The target is UPF0235 protein H8F25_00490 from Synechococcaceae, possibly a single domain of it.

Target sequence: MTGHRHRSPSRHNATAAEHQEEGAKALAVWIQPRASRDAVVGEREGMVAIRLQAPPVDGAANAALLRFLARRLGCPTTAVQLLRGERSRCKWVAVEGVPAAELKRRLLALGDT

Starting antibody Fv, with VH and VL each numbered sequentially: VH: QVQLQQPGAELVKPGASVKLSCKASGYTFTDYAMNWVKQRPGQGLEWIGNIFPAVGKVNYNERFKSKATLTVDTSSSTAYMQLSSLTSDDSAVYYCARLGSAVGGLAYWGQGTLVTVSA VL: EIVMTQAAPSVPVTPGESVSISCRSSKSLVHSDGISFLYWFLQRPGQSPQLLIYRASERLSGVPDRFSGSGSGTAFTLRISRVEAEDVGVYYCLQDLEAPMTFGAGTKLELK

Predicted structure:
Amino acid sequence: MTGHRHRSPSRHNATAAEHQEEGAKALAVWIQPRASRDAVVGEREGMVAIRLQAPPVDGAANAALLRFLARRLGCPTTAVQLLRGERSRCKWVAVEGVPAAELKRRLLALGDT
Amino acid sequence: QVQLQQPGAELVKPGASVKLSCKASGYTFTDYAMNWVKQRPGQGLEWIGNIFPAVGKVNYNERFKSKATLTVDTSSSTAYMQLSSLTSDDSAVYYCARLGSAVGGLAYWGQGTLVTVSA
Amino acid sequence: EIVMTQAAPSVPVTPGESVSISCRSSKSLVHSDGISFLYWFLQRPGQSPQLLIYRASERLSGVPDRFSGSGSGTAFTLRISRVEAEDVGVYYCLQDLEAPMTFGAGTKLELK
């Protein structure tokens, strides 16, 4: 095991204010596409790791993510927003009226593993 | 208490554009998308789209993508919808509306703006 | 897109009677958790739509108990017991399961 810790590869593309806003409002998730089933698989470096059956094409994985979150949280899909990372496996999501910390807590409590 | 304030009426000429406003109060504006709904006289309700103010993310009903442009001004807690290339089919009441926090659905509505497109 | 059908365009009623208004969806409105994302609104003449029932069967706070919703999946009913004059207007169902949100065409409740 190397001593190097994983860092966000895109941190140089964002300001401190943008990171603060994302942390206060949006939850970072890490997407593993083409899985055998949709599942929350745990936490990885502060992100919620999620497996999706959908293929790794931008539109399919994004739509699958929003539906999965809506189903797991018992909210309509229209309440779930993909705020950032449309073309990335690291995505930022929000649920209307739900703080990011509470969203994270609910997803990890409902985890499949 | 959540309030959504809209002007009552707009009279506009065919081919022009109009920008409708919806001023929100009583909640944290950036926590909820603002939805827009069209109702032509004697007809039902159509969802146009919504905008999430925190980053300006817009979701359009495909039928309105070429007609409506949704924007926000977070400093004034105001959402806007611009309607372009107006025709008589655009004569309608336009509502802004927000989801209910615990209940979902469109729980909060503005009073609507009547847009009349007349030569 | 999910099509919402309200088969009756209008229902005449005598004050004090009970009535039912139907709504059907082209697709199940249930996620795996059993919640149906179906909503009922009343639009009185000259007013904005008013939410009455959320998640198929839950009354919004302040809505009289003579309004009740039932159904699940693809078939839903709004029941109004002992109809009053203030209940006159158009009743819409809405699905909020997925975008685009879609409404039924409406059912007008008219006094005889």
């Amino acid at each position: 095991m190397t001593g190097h810790r994983h860092r966000s590869p895109s941190r140089h593309n964002a300001t401190a204010a943008e990171h603060q806003e994302e942390g206060a409002k949006a939850l970072a998730v890490w997407i593993q596409p083409r899985a055998s089933r949709d599942a929350v698989v745990g936490e990885r470096e502060g992100m919620v790791a999620i497996r999706l059956q959908a293929p790794p094409v931008d539109g399919a994985a994004n739509a699958a993510l929003l539906r999965f979150l809506a189903r797991r949280l018992g909210c309509p899909t229209t309440a779930v927003q993909l705020l950032r990372g449309e073309r990335s496996r690291c995505k930022w999501v929000a649920v209307e009226g739900v703080p990011a910390a509470e969203l994270k807590r609910r997803l990890l409590a409902l985890g499949d593993t | 208490q959540v309030q959504l304030q809209q002007p009552g009426a707009e009279l506009v000429k065919p081919g022009a554009s109009v920008k409708l406003s919806c001023k929100a109060s009583g909640y944290t504006f950036t926590d909820y998308a603002m939805n827009w709904v069209k109702q032509r006289p004697g007809q039902g309700l159509e969802w146009i789209g919504n905008i999430f103010p925190a980053v300006g993310k817009v979701n359009y009903n495909e039928r309105f993508k070429s007609k409506a442009t949704l924007t926000v001004d977070t400093s004034s807690s105001t959402a806007y919808m611009q309607l372009s290339s107006l025709t008589s089919d655009d004569s309608a009441v336009y509502y802004c509306a927000r989801l209910g926090s615990a209940v979902g659905g469109l729980a909060y509505w503005g009073q609507g703006t009547l847009v009349t497109v007349s030569a | 897109e999910i099509v919402m059908t309200q088969a009756a365009p209008s229902v005449p009623v005598t004050p004090g009677e009970s009535v039912s208004i139907s709504c059907r969806s082209s697709k199940s409105l249930v996620h795996s958790d059993g919640i149906s994302f179906l909503y009922w609104f009343l639009q009185r003449p000259g007013q904005s739509p008013q939410l009455l029932i959320y998640r198929a069967s839950e009354r919004l706070s302040g809505v009289p108990d003579r309004f009740s919703g039932s159904g699940s999946g693809t078939a839903f009913t709004l029941r109004i017991s002992r109809v009053e004059a203030e209940d006159v207007g158009v009743y819409y169902c809405l699905q909020d399961l997925e975008a685009p949100m879609t409404f039924g065409a409406g059912t007008k409740l008219e006094l005889k």

All structures and binding effects described here are computed estimates that only experiments could confirm.

## Step 1: VH 50 and VL 37

VH Asn50Glu and VL Phe37Tyr together gave a large predicted loss against the starting design. Asn50, in CDR-H2, had grazed target Thr78 and Gln81, while Phe37, in CDR-L1, had rested on the target loop at Cys75 and Pro76. The variant could not be placed reliably, so the effects of the added charge and hydroxyl remained unknown. Neither mutation was kept.

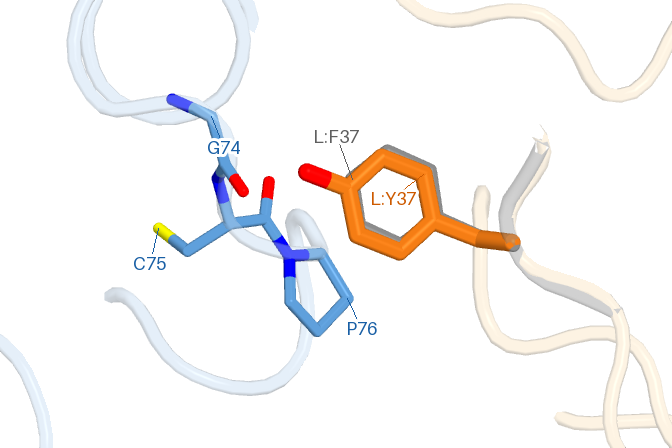
VL Phe37Tyr, laid onto the earlier pose near target Gly74, Cys75 and Pro76, with the old side chain gray, the new one orange and the target's residues blue. The close-ups each come from a single predicted structure, whose polar contacts are dashed; the text counts only contacts that most of the models share.

## Step 2: VH 103

With VH Val103Ile, the antibody was more likely to bind, by the model. Neither side chain at this CDR-H3 position touched the target consistently, although VH Val55 gained a contact with target Glu22. Any benefit was probably indirect, and the contacts did not reveal its mechanism. This variant became the best design so far.

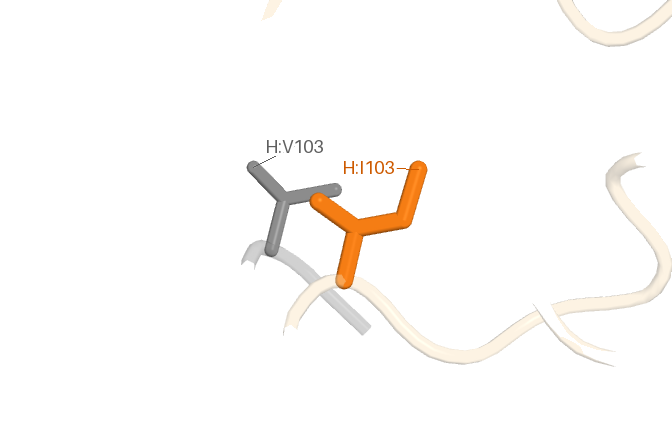
VH Val103Ile, with no target residue close enough to be drawn.

## Step 3: VH 57 and 99

Combining VH Lys57Gly with VH Leu99Arg produced a predicted loss. Lys57, in CDR-H2, had hydrogen-bonded to the backbone of target Leu82 and formed a salt bridge with Glu86; glycine did neither. In CDR-H3, Leu99 had touched only target Ala79, whereas arginine also reached Pro76, hydrogen-bonded to Thr78 and paired with Glu96.

Elsewhere, VH Thr30 gained a hydrogen bond to target Lys25, but VH Ala54, Val55 and Asn59 each lost a contact. The weakened hold of CDR-H2 may have outweighed what arginine offered. Both mutations were discarded.

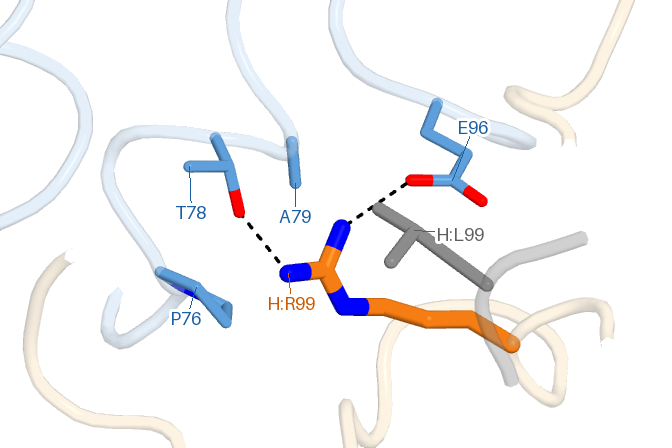
VH Leu99Arg with target Pro76, Thr78, Ala79 and Glu96.

## Step 4: VH 99 and VL 55

A large predicted loss followed VH Leu99Ile and VL Arg55Lys. Isoleucine lay against target Glu96 instead of Ala79, with no way to complement its charge. In CDR-L2, lysine lost the faint contact that Arg55 had made with target Gly74. These small differences did not readily explain so large an effect, and the pair was dropped.

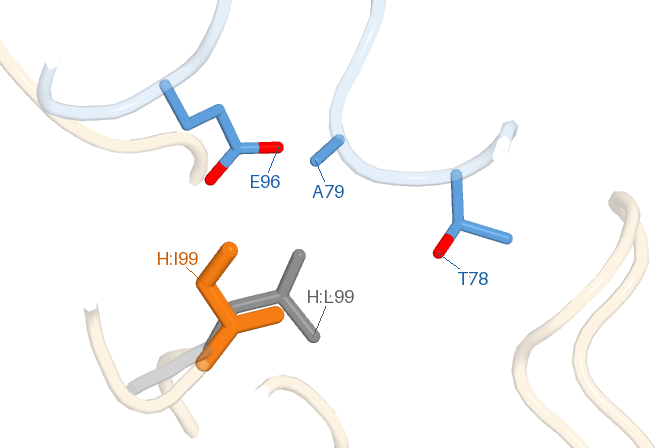
VH Leu99Ile beside target Thr78, Ala79 and Glu96.

## Step 5: VH 56 and 57

VH Gly56Gln and VH Lys57Glu made binding much less likely, by the model. Gly56 had no regular target contact, but Lys57 had bonded to target Leu82 and Glu86. No trustworthy arrangement emerged for the variant. Glutamate could plausibly have repelled target Glu86, and replacing a flexible glycine might have strained CDR-H2. Neither was retained.

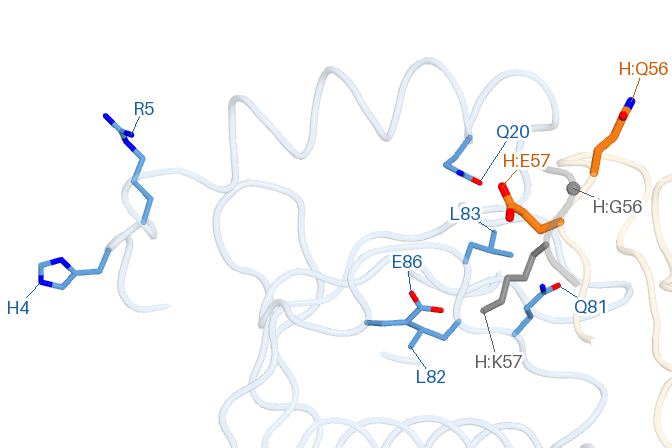
VH Lys57Glu and VH Gly56Gln, with target residues including Gln81, Leu82, Leu83 and Glu86.

## Step 6: VH 32 and 102

The pair VH Tyr32Phe and VH Ala102Pro brought a predicted gain. In CDR-H1, phenylalanine lay against target Glu96 and Gly97 just as tyrosine had, suggesting that the hydroxyl was dispensable. Position 102 stayed clear of the target, though proline may have stiffened CDR-H3. The contacts could not account for the gain or assign it to either mutation. Both were carried forward.

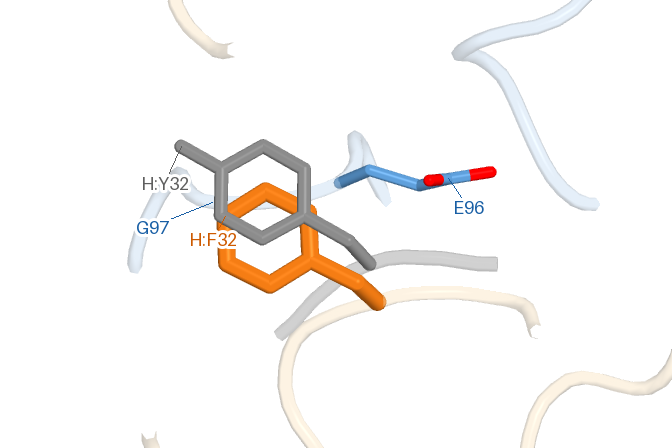
VH Tyr32Phe next to target Glu96 and Gly97.

## Step 7: VH 50 and VL 37

For VH Asn50Gly with VL Phe37Tyr, the predicted loss was large. Glycine gave up a marginal contact with target Gln81. Tyrosine stayed on target Cys75 and Pro76 and added a hydrogen bond to the Cys75 backbone. In CDR-L3, VL Asp96 gained contact with target Thr78, but VL Leu97 lost its backbone-to-backbone bond with Thr77.

A new hydrogen bond thus did not guarantee a better prediction. As in step 1, the effects of Tyr37 and of replacing Asn50 could not be separated, and both mutations were set aside.

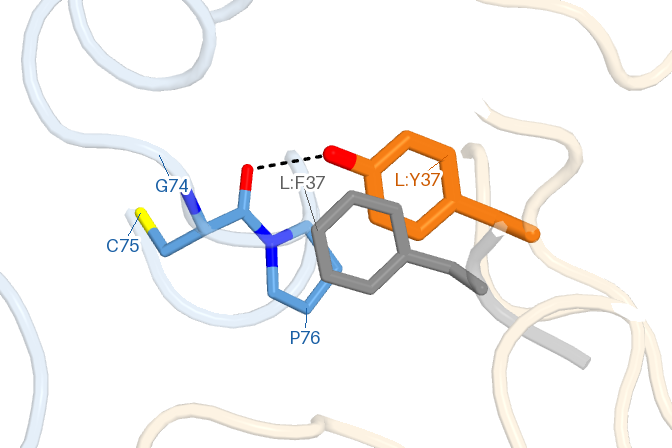
VL Phe37Tyr with target Gly74, Cys75 and Pro76.

## Step 8: VH 54 and VL 37

VH Ala54Val and VL Phe37Trp yielded a predicted gain. Alanine, in CDR-H2, had touched target Lys25; valine also reached Glu22 on the same helix. Tryptophan extended the ring's coverage from target Cys75 and Pro76 to Gly74, and VH Lys57 came against target Leu83. Both larger side chains seemed to fill available space, although their separate contributions were unknown. The variant became the best design so far.

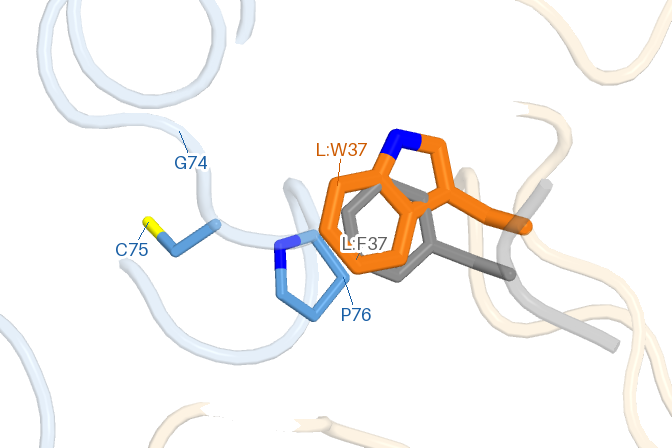
VL Phe37Trp beside target Gly74, Cys75 and Pro76.

## Step 9: VH 53 and 59, VL 31 and 96

Four mutations, VH Pro53Ile, VH Asn59Leu, VL His31Tyr and VL Asp96Asn, together caused a large predicted loss. Pro53 had made no consistent contact, while Asn59 had hydrogen-bonded to target Gln81. His31 had leaned on target Arg71 and bonded to the Cys75 backbone. Asp96 had touched target Pro76 and bonded through its own backbone to Thr78.

The variant's placement was too uncertain to interpret. Leucine's side chain could not have replaced the bond to Gln81, but no single cause could be identified. All four were rejected.

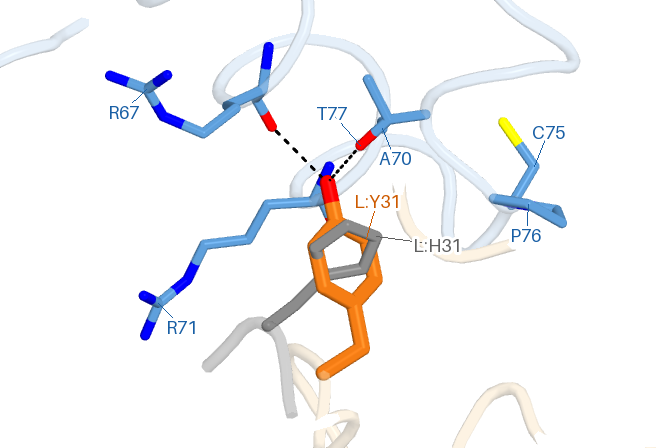
VL His31Tyr, with target residues including Ala70, Arg71 and Cys75.

## Step 10: VH 104 and VL 96

By the model, the antibody carrying VH Gly104Pro and VL Asp96Gly was far less likely to bind. Gly104, in CDR-H3, had just brushed target Pro76, and Asp96 had engaged both Pro76 and Thr78. No dependable complex was obtained. Stiffening one loop while loosening its neighbor may have disturbed their shared fit around target Pro76. The pair was not kept.

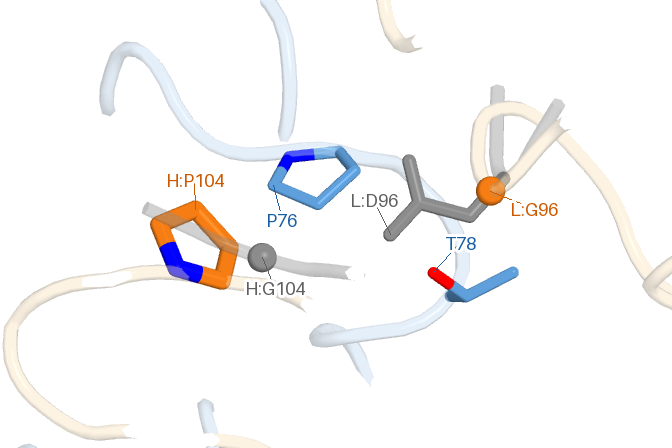
VL Asp96Gly and VH Gly104Pro near target Pro76 and Thr78.

## Step 11: VH 32 and 57

VH Phe32Tyr and VH Lys57Ile led to a large predicted loss. The restored tyrosine still met target Glu96 and Gly97. Isoleucine preserved contact with target Leu83 but lost lysine's bonds to Leu82 and Glu86. The antibody shifted, bringing VH Val54 to target Glu21 and VL His31 to Ala70, while VL Asp96 lost its bond to Thr78.

Together with steps 3 and 5, this suggested that lysine's charged tip helped position the antibody, though Lys57 was never changed alone. Both mutations were discarded.

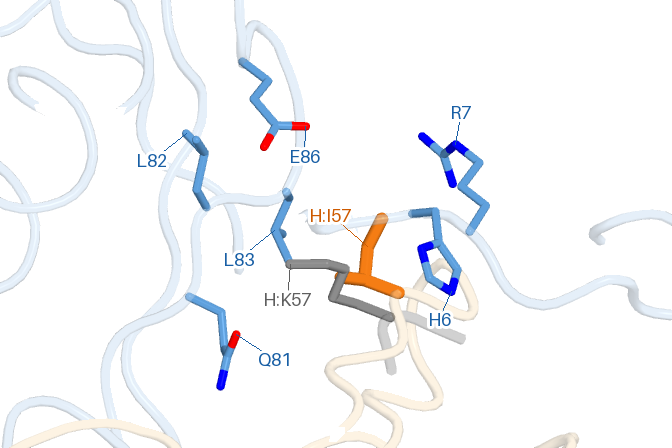
VH Lys57Ile, with target residues including Leu82, Leu83 and Glu86.

## Step 12: VH 55 and 99, VL 96 and 97

With VH Val55Leu, VH Leu99Arg, VL Asp96Val and VL Leu97Met, binding became more likely, by the model. Where Leu99 had met only target Ala79, arginine also hydrogen-bonded to the side chain and backbone of Thr78 and formed a salt bridge with Glu96. Its length and charge appeared well suited to spanning these residues.

Leu55 maintained contact with target Glu22 and Leu83, and VH Val54 now reached Leu83 too. Val96 preserved the contacts with target Pro76 and Thr78, indicating that they needed no negative charge. Met97 paired its backbone with those of both target Thr77 and Thr78, where leucine had bonded only to Thr77.

Unlike in step 3, VH Lys57 remained, although its salt bridge to target Glu86 disappeared. All four mutations were adopted, with the credit undivided.

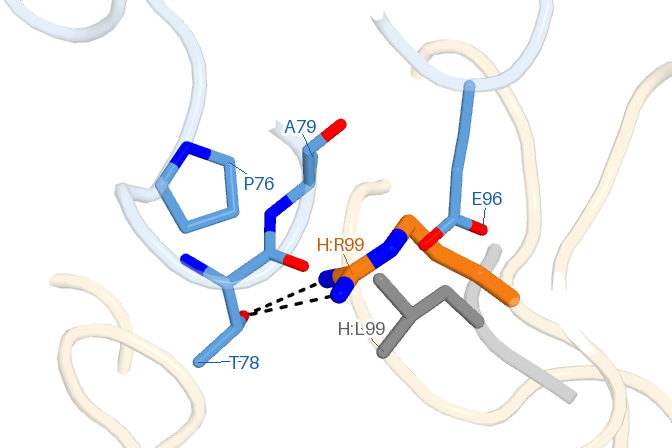
VH Leu99Arg among target Pro76, Thr78, Ala79 and Glu96.

## Step 13: VH 55 and VL 31

Introducing VH Leu55Gly and VL His31Ser resulted in a large predicted loss. Glycine no longer reached target Glu22 or Leu83, and serine lost histidine's contacts with Ala70 and Arg71. VH Lys57 also lost its bond to target Leu82, as did VL Met97 with Thr78. The small replacements probably removed support at two separate parts of the interface. Neither was carried forward.

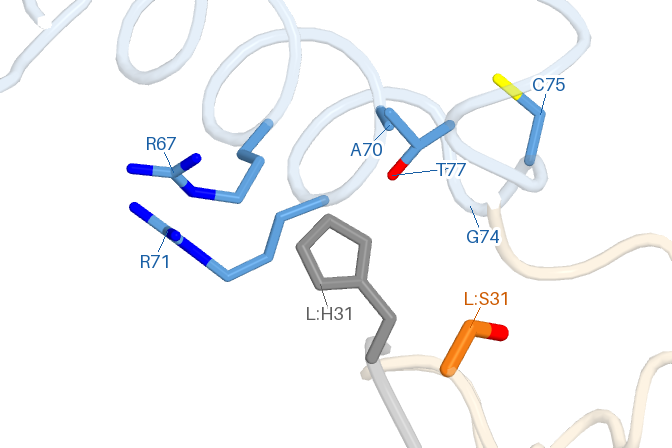
VL His31Ser, with target residues including Ala70, Arg71 and Cys75.

## Step 14: VH 59 and VL 96

VH Asn59Tyr with VL Val96Ile was less likely to bind, by the model. Isoleucine reproduced valine's contacts with target Pro76 and Thr78. Tyrosine, however, lost the hydrogen bond from Asn59 to target Gln81, and nearby VH Lys57 let go of Leu82. The bulky ring was the likelier cause, since both lost bonds lay along the target strand beside it. The best design so far was unchanged.

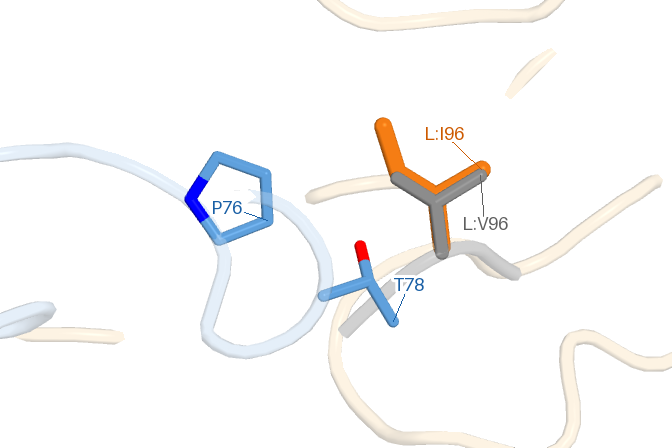
VL Val96Ile next to target Pro76 and Thr78.

## Step 15: VH 32 and 99

A large predicted loss came with VH Phe32Tyr and VH Arg99Asn. Tyrosine again kept the contacts with target Glu96 and Gly97. Short, neutral asparagine only skimmed target Glu96, giving up the salt bridge and the contacts with Thr78 and Ala79. VL Met97 also lost its bond to target Thr78. Removing arginine probably mattered most, though the returning hydroxyl may have contributed. Both were dropped.

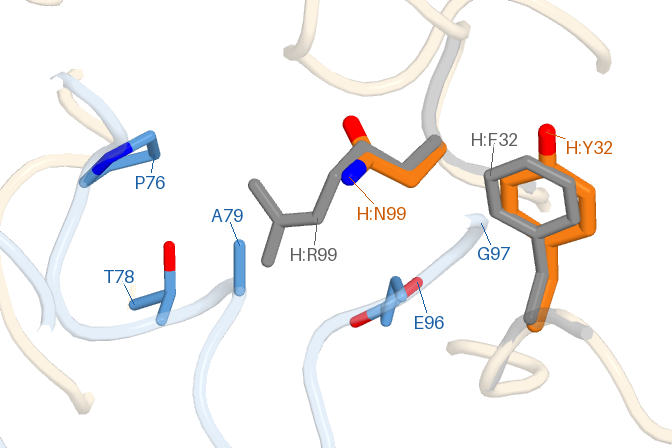
VH Arg99Asn and VH Phe32Tyr with target Thr78, Ala79, Glu96 and Gly97.

## Step 16: VH 30, 55 and 59, VL 97

VH Thr30Tyr, VH Leu55His, VH Asn59Leu and VL Met97His made binding much less likely, by the model. Tyr30, in CDR-H1, lost threonine's hydrogen bond to target Glu21, and His55 kept target Leu83 but lost Glu22. Leu59 and His97 made only glancing contacts in place of hydrogen bonds to target Gln81 and to Thr77 and Thr78, respectively. VH Phe52 and Val54 also left target Leu83. The damage appeared widespread, and none of the four was kept.

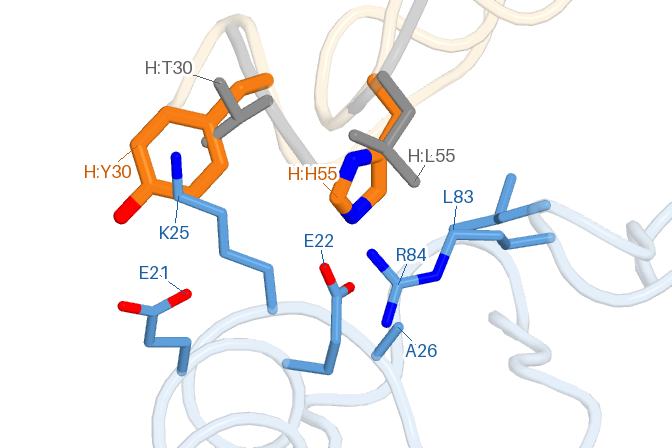
VH Leu55His and VH Thr30Tyr, with target residues including Glu21, Glu22 and Leu83.

## What the predictions favor

The best design overall came from step 12, with a confidently modelled interface and a large predicted gain over the start. It carried VH Tyr32Phe, Ala54Val, Val55Leu, Leu99Arg, Ala102Pro and Val103Ile, and VL Phe37Trp, Asp96Val and Leu97Met.

Its sequence: VH: QVQLQQPGAELVKPGASVKLSCKASGYTFTDFAMNWVKQRPGQGLEWIGNIFPVLGKVNYNERFKSKATLTVDTSSSTAYMQLSSLTSDDSAVYYCARRGSPIGGLAYWGQGTLVTVSA VL: EIVMTQAAPSVPVTPGESVSISCRSSKSLVHSDGISWLYWFLQRPGQSPQLLIYRASERLSGVPDRFSGSGSGTAFTLRISRVEAEDVGVYYCLQVMEAPMTFGAGTKLELK

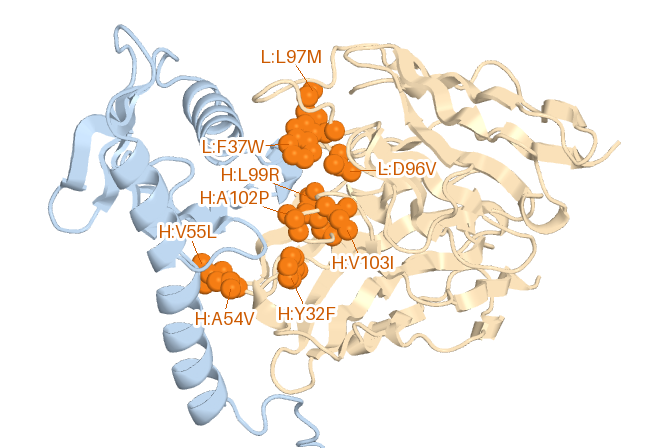
The whole final complex, with the target pale blue, the binder pale orange and side chains that differ from the start as orange spheres.

Because most mutations were tested in groups, the preferences at single positions remain inferences. Around target Ala70 to Thr78, the predictions favored histidine at VL 31 and a broad aromatic ring at VL 37. VL Val96 and Met97 supplied backbone hydrogen bonds, with VL Met101 resting on target Thr78. A long, positive side chain at VH 99 linked target Thr78 to Glu96.

Along the target strand from Gln81 to Leu83, the predictions favored hydrogen bonds from VH Asn59 and Lys57, with nonpolar cover from VH Phe52, Val54 and Leu55. VH Thr30 and Asp31 offered polar partners to target Glu21 and Lys25, while VH Phe32 and the backbone around it held target Glu96 and Gly97.

The changes to avoid, by the model, were combinations that replaced VH Asn50, Lys57 or Asn59, shrank VH 55, VH 99 or VL 31, or put tyrosine at VL 37. The favored designs extended nonpolar contact while keeping the hydrogen bonds to the target's backbone.